Editing a minibinder against a bacterial 8-oxo-dGTP diphosphatase

The target was a bacterial 8-oxo-dGTP diphosphatase.

Target sequence: MLRVVVGLVCNSHKQILIALRGEQQHQGGLWEFPGGKLEPGENESDGLIRELQEELDITVTDSKFFLTTSFDYRDKFVELSVYKVKAFLGEPAGNEGQELRWVCINDLDCEDFPAGNGPIILALKKTMN

Starting binder: MTAEEVRRIMRNGTPEEMRRLLEEFMRSDEDDDEETFSIMLTMANGYEQFRYGSDEGRESVVRMFGRSEEELEELFRAFWDAVKRYQ

Here is the predicted structure of the unmutated complex.
Amino acid sequence: MLRVVVGLVCNSHKQILIALRGEQQHQGGLWEFPGGKLEPGENESDGLIRELQEELDITVTDSKFFLTTSFDYRDKFVELSVYKVKAFLGEPAGNEGQELRWVCINDLDCEDFPAGNGPIILALKKTMN
Amino acid sequence: MTAEEVRRIMRNGTPEEMRRLLEEFMRSDEDDDEETFSIMLTMANGYEQFRYGSDEGRESVVRMFGRSEEELEELFRAFWDAVKRYQ
Repeated sequence: MLRVVVGLVCNSHKQILIALRGEQQHQGGLWEFPGGKLEPGENESDGLIRELQEELDITVTDSKFFLTTSFDYRDKFVELSVYKVKAFLGEPAGNEGQELRWVCINDLDCEDFPAGNGPIILALKKTMN
Repeated sequence: MTAEEVRRIMRNGTPEEMRRLLEEFMRSDEDDDEETFSIMLTMANGYEQFRYGSDEGRESVVRMFGRSEEELEELFRAFWDAVKRYQ
């Protein structure tokens, strides 16, 4: 089982930060929420801070648990722990060369994301739109 | 709406009932109870697991809902079409 932490970075215009996956034909044309795999022994809060620093060059200073969801891929089982980022220092930048976009939550479409993100998108549309 | 009603539609409802249920869920300003919200997230997960998951994951969804694959295809299509139309 693979443990992943996800950070939802929203602004005051009901937009959420998403990143374009790099380096794949159609798979690389999909969007994703910032985050990544937890290290062995790493708690979710520390993992969230580390991943968003690595990917976005921001320092998360306040976050709140949003939801957990899981997905059974052919070759692995993934558990996503999703947090709302309440406060951070810095300006988001694509540290890994990925394109970042602010997108209206209303415009999110699960078909533009890898499988497993549907519950996150439903919850965002219900609670933050 | 109630969690009992949501479960009934999940297990035995028509695509039209599912569409209306989701439209009601998305339009409501009221706090939904935790069970109702959890079941709605389960349906969103089930859609993706059914369409894109492993064979074991797909079989698990079929067993969980207790419906044929053809019925689930129609049910999930109605569900997500309603989510997509909500603006």

All structures and binding effects here are computed estimates that would need confirming at the bench.

The first mutant combined M40F and Y52L. Binder Met40 grazed target Leu122, and binder Tyr52 rested on target Ala115. Predicted binding went down. Both replacements kept those contacts, but binder Ala44, Glu48 and Trp80 each lost some packing, suggesting a less snug fit nearby.

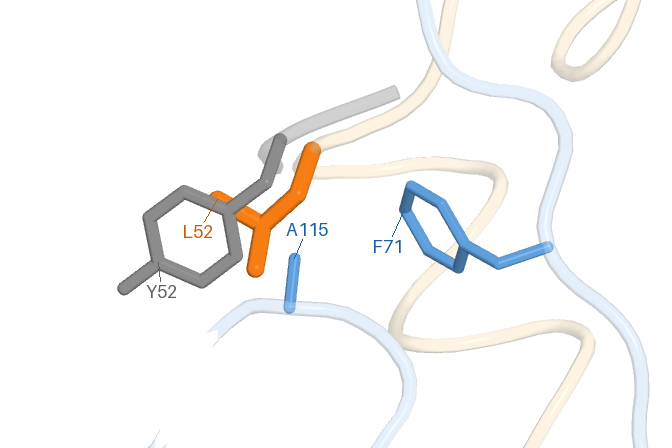
Y52L beside target Phe71 and Ala115, with the old side chain gray, the new one orange and target residues blue. In every panel, a dashed line is a polar contact in that particular model; the text counts only contacts that most of the models share.

Next came F25M, L41D and N45F. Binder Phe25 lay against target Lys126, Leu41 against target Pro119, and Asn45 hydrogen-bonded to the target strand at Thr69 and Ser70. Relative to the starting design, the modelled interaction was far weaker. No reliable bound arrangement emerged. Burying a charge at 41 or removing the polar group at 45 could each be costly.

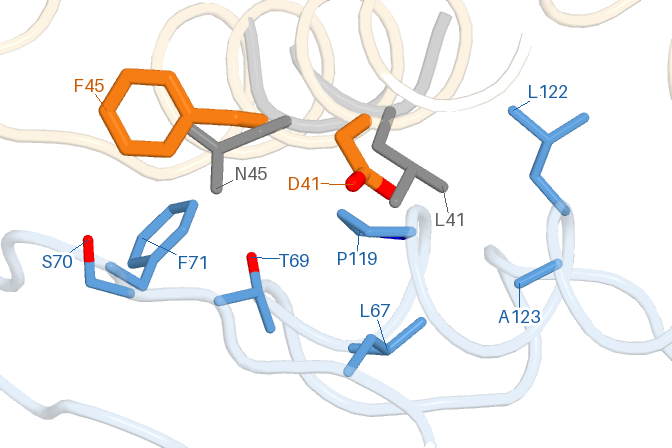
N45F and L41D overlaid on the earlier pose, near target Thr69, Ser70 and Pro119.

Consider E48F, G53N and Y86Q. Binder Glu48 hydrogen-bonded to the target backbone from Gly116 to Gly118, while binder Gly53 and Tyr86 made only glancing contact. The trio greatly worsened predicted binding. The complex could not be modelled confidently, possibly because phenylalanine cannot make those hydrogen bonds.

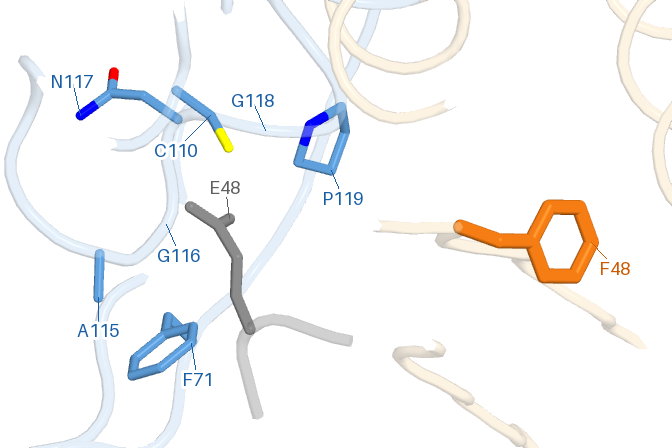
E48F overlaid on the earlier pose, near target Phe71 and Ala115 through Gly118.

F25L, M26P and E48K changed that glutamate along with binder Phe25 and Met26, which both touched target Lys126. Computed binding fell sharply, leaving no trustworthy pose. Proline may have disrupted helix 2, and lysine cannot accept hydrogen bonds from backbone NH groups.

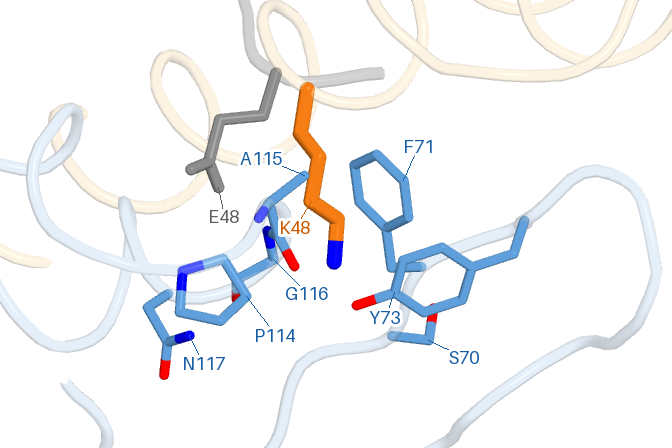
E48K overlaid on the earlier pose, near target Phe71 and Ala115 through Asn117.

N45V and K84H replaced the binder's strand-bonding asparagine and a lysine that brushed target Asp109 and Glu111. The predicted interaction was weaker than the starting design's. Binder His84 gained a hydrogen bond to target Cys110's backbone, but Val45 traded its strand bonds for packing on target Pro119, perhaps a poor exchange.

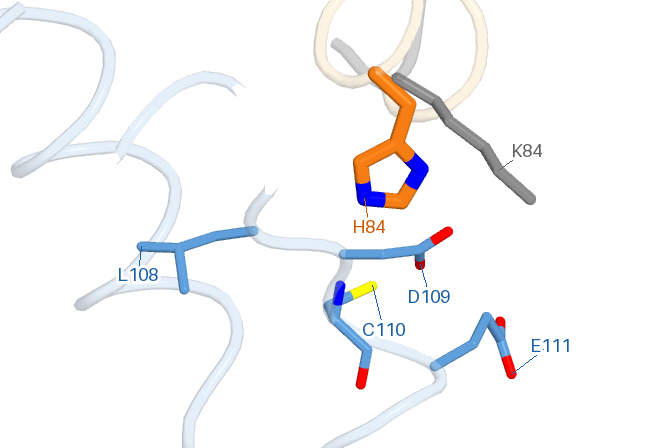
K84H beside target Asp109, Cys110 and Glu111.

Take D32S and F37L. Binder Asp32 formed a salt bridge with target Lys126, and binder Phe37 covered target Ala123, Lys126 and Thr127. The pair worsened computed binding. The bridge vanished and Leu37 made no lasting contact, probably lacking the ring's reach.

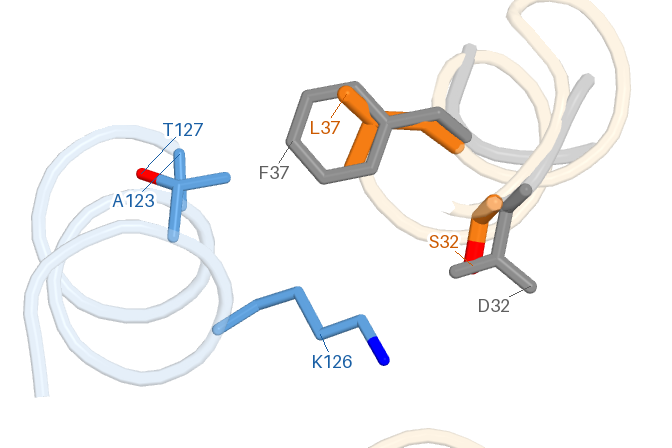
F37L and D32S near target Ala123, Lys126 and Thr127.

E48Q, K84R and Y86H altered the binder's backbone-bonding glutamate and its light contacts near target Asp109 and Asn129. Predicted binding went up, and this mutant became the current lead. Binder Gln48 preserved the bonds to target Gly116 through Gly118, Arg84 formed a salt bridge with target Asp109, and His86 stayed peripheral. Better charge matching to this acidic patch may explain the gain, though no edit was tested alone.

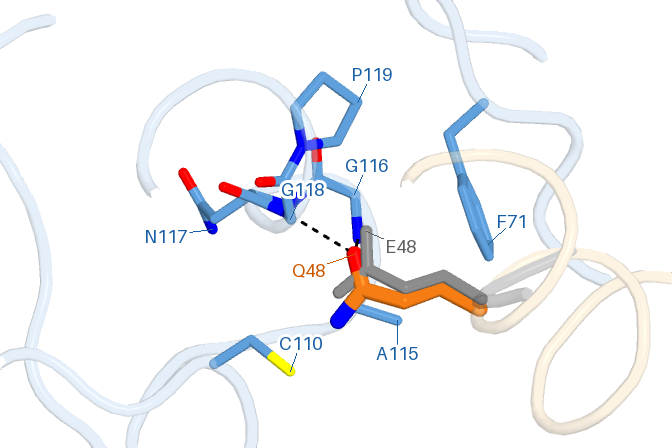
E48Q beside target Phe71 and Ala115 through Gly118.

F25H, E30W and R51E followed. Binder Phe25 lay on target Leu122 and Lys126, Glu30 skimmed that lysine, and Arg51 had no regular partner. Relative to the current lead, the modelled interaction was much weaker. Binder Trp30 reached the lysine, but His25 lost its packing and Asp32 its salt bridge, losses that plausibly outweighed the new contact.

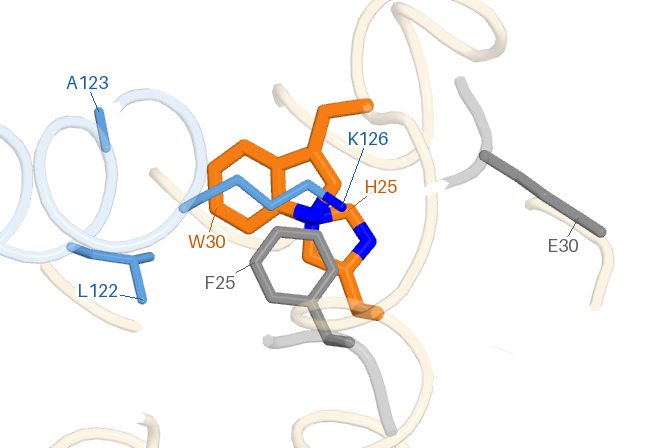
F25H and E30W near target Leu122, Ala123 and Lys126.

Consider L41Y with E56N. Binder Leu41 sat against target Leu67 and Pro119, and Glu56 hardly reached target Asp72. The pair badly hurt predicted binding. Binder Tyr41 left the proline for target Leu122 and Ala123, while binder Phe37 lost Ala123, suggesting that the larger ring crowded its neighbor.

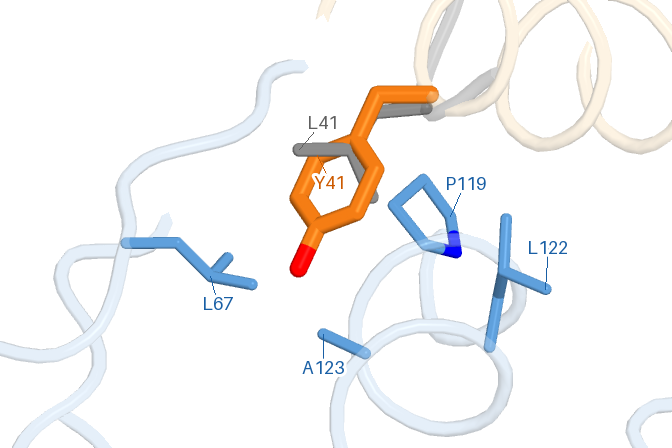
L41Y among target Leu67, Pro119, Leu122 and Ala123.

Another mutant carried F37L, Q48E and Q87Y. Binder Phe37 touched target Ala123 and Thr127, Gln48 held the target backbone, and Gln87 grazed target Asn106. Computed binding dropped steeply. Binder Glu48 kept the backbone bonds and Tyr87 engaged Asn106, but Leu37 again lost contact. That loss and the restored negative charge were both plausible causes.

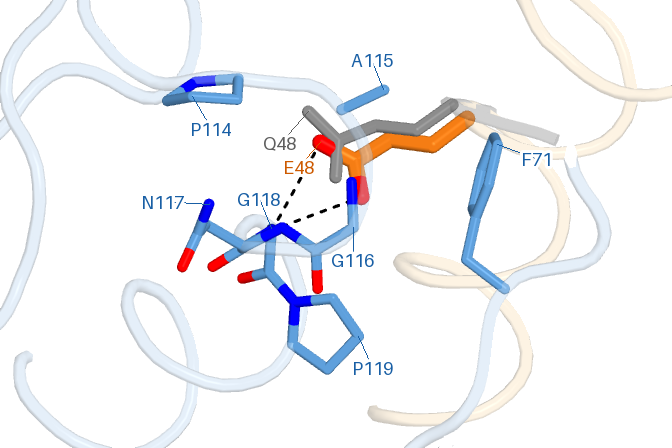
Q48E beside target Phe71 and Ala115 through Gly118.

M40I, R51L and Y52R changed the binder's methionine near target Leu122, its unpartnered arginine, and its tyrosine contacting target Glu111 and Ala115. The predicted interaction was about as strong as the current lead's, so the edits were not kept. Binder Ile40 settled on Leu122 and Arg52 bonded to the backbone of target Cys110 and Phe113, but losses at binder Ala44, Asn45 and Gln48 may have cancelled those gains.

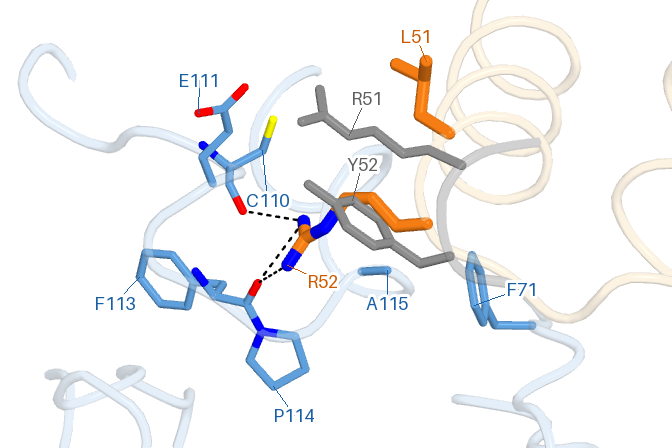
Y52R and R51L near target Cys110, Glu111, Phe113 and Ala115.

Take Q48T and G53E, replacing the binder's backbone-bonding glutamine and a glycine close to target Phe71, Asp72 and Arg74. These greatly worsened predicted binding, and no convincing complex formed. Threonine was probably too short to reach the target backbone, and glutamate may have fitted the glycine's loop poorly.

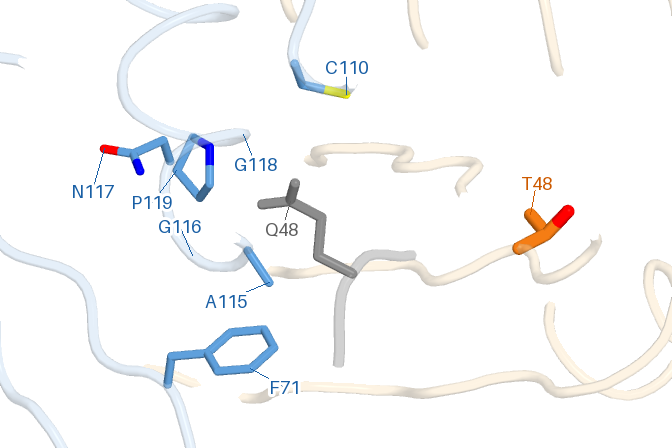
Q48T overlaid on the earlier pose, near target Phe71 and Ala115 through Gly118.

Then came D32E, N45Y and H86N. Binder Asp32 paired with target Lys126, Asn45 bonded to target Ser70's backbone, and His86 skirted target Asn129. Modelled binding went far down. The salt bridge survived, but binder Tyr45 lost its hydrogen bond, Asn86 lost contact, and Gln48 came off target Phe71 and Ala115. The bulky tyrosine may have disturbed helix 3's seating.

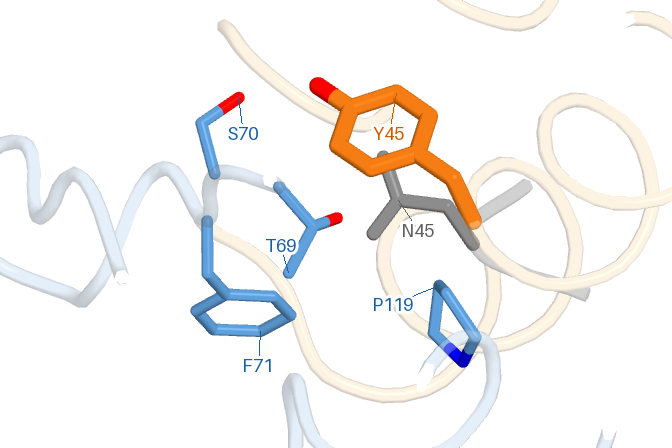
N45Y near target Thr69, Ser70, Phe71 and Pro119.

R7L, M10A and F25Y changed binder Arg7 and Met10, both away from the interface, and Phe25, which touched target Leu122 and Lys126. The predicted interaction was stronger, making this the current lead. Binder Tyr25 held on to Lys126, and Asn45 regained its bond to target Thr69, but some packing disappeared. The contacts did not clearly explain the gain.

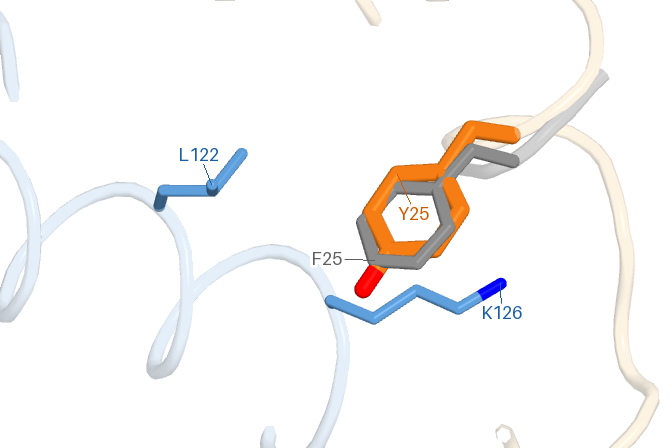
F25Y beside target Leu122 and Lys126.

Consider M26L and T36V. Binder Met26 leaned on target Lys125, while Thr36 had no lasting contact. The pair improved computed binding and was carried into the current lead. Binder Leu26 touched both Lys125 and Lys126, Arg84 added a salt bridge to target Glu111, and Gln48 shifted its backbone bonding to target Ala115. Leucine may have fitted the lysines' hydrocarbon stems better, though an indirect effect of Val36 remained possible.

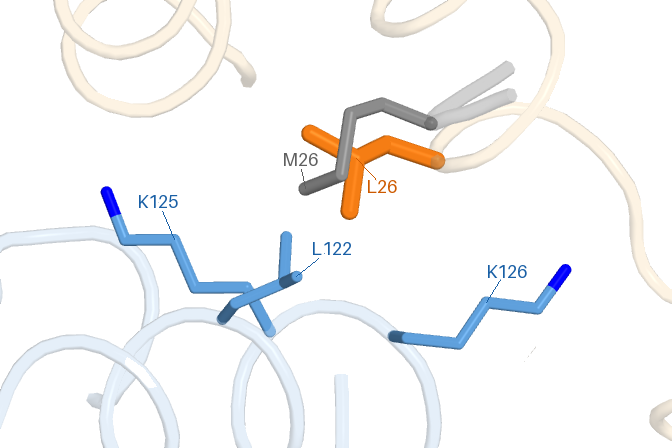
M26L near target Leu122, Lys125 and Lys126.

G53Q, V83E and H86N altered the binder's loop glycine near target Phe71, its valine on target Lys125, and its histidine, now bonded to target Asn129. Predicted binding fell heavily. The binder shifted position, with Gln53 touching Phe71 and Asn86 losing contact. Binder Glu83 ended up near target Asp109, where repulsion probably contributed.

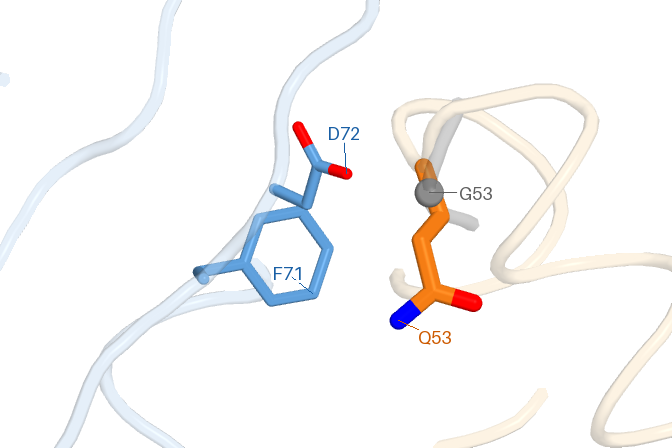
G53Q beside target Phe71 and Asp72.

Y25Q, Y52F and E56N replaced the binder tyrosines on target Lys126 and Ala115, plus the glutamate near target Asp72. Relative to the current lead, the modelled interaction was far weaker. With no dependable pose the cause was unclear, though losing the ring at 25 was a candidate.

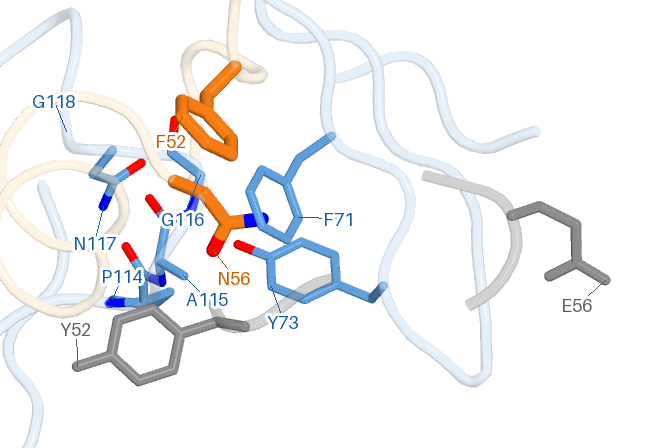
Y52F and E56N overlaid on the earlier pose, near target Phe71, Tyr73 and Ala115.

Take D32S, G53D and G57H. Binder Asp32 no longer had a steady partner, and both glycines lay close to target Asp72. The trio worsened predicted binding. Binder His57 bonded to Asp72's backbone, but Ser54 lost its hydrogen bonds to that residue, suggesting that the added side chains displaced the loop.

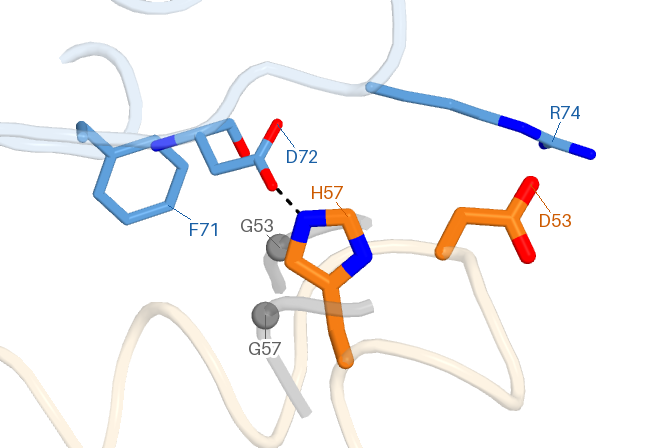
G57H and G53D near target Phe71, Asp72 and Arg74.

The best design combined R7L, M10A, F25Y, M26L, T36V, E48Q, K84R and Y86H. It had a confidently modelled interface and was predicted to bind far better than the start.

Final binder: MTAEEVLRIARNGTPEEMRRLLEEYLRSDEDDDEEVFSIMLTMANGYQQFRYGSDEGRESVVRMFGRSEEELEELFRAFWDAVRRHQ

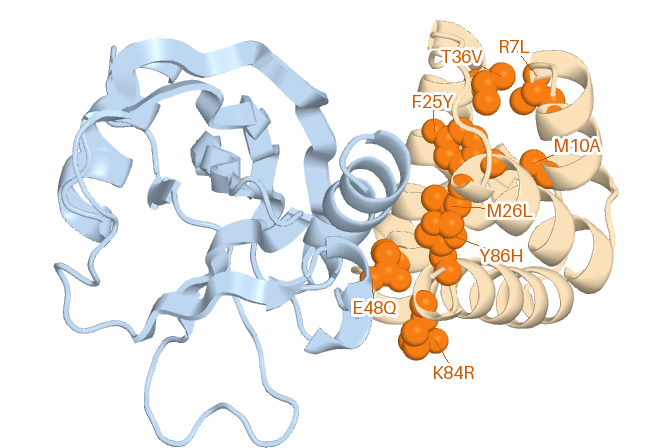
The final complex, with the target pale blue, the binder pale orange and the changed side chains as orange spheres.

Since edits came in groups, the lessons for single positions are inferences. The predictions favored a binder helix 3 combining hydrophobic packing with well-placed amides: Phe37 on target Ala123, Leu41 on target Leu67 and Pro119, and little Ala44 against target Pro119 and Leu122. Binder Asn45, Gln49 and Ser54 hydrogen-bonded along the target's Thr69 to Asp72 strand, while binder Gln48 reached the backbone around target Ala115.

On the flanks, the predictions favored binder Tyr25 and Leu26 against target Lys125 and Lys126, binder Trp80 on target Cys110 and Gly118, and binder Arg84 facing target Asp109 and Glu111. They disfavored mutants that shrank binder Phe37, put charge or bulk at 41, replaced Asn45, or placed an acid at 83. Mutants with anything but glutamine or glutamate at 48, or with a side chain added at Gly53, also fared worse in the models.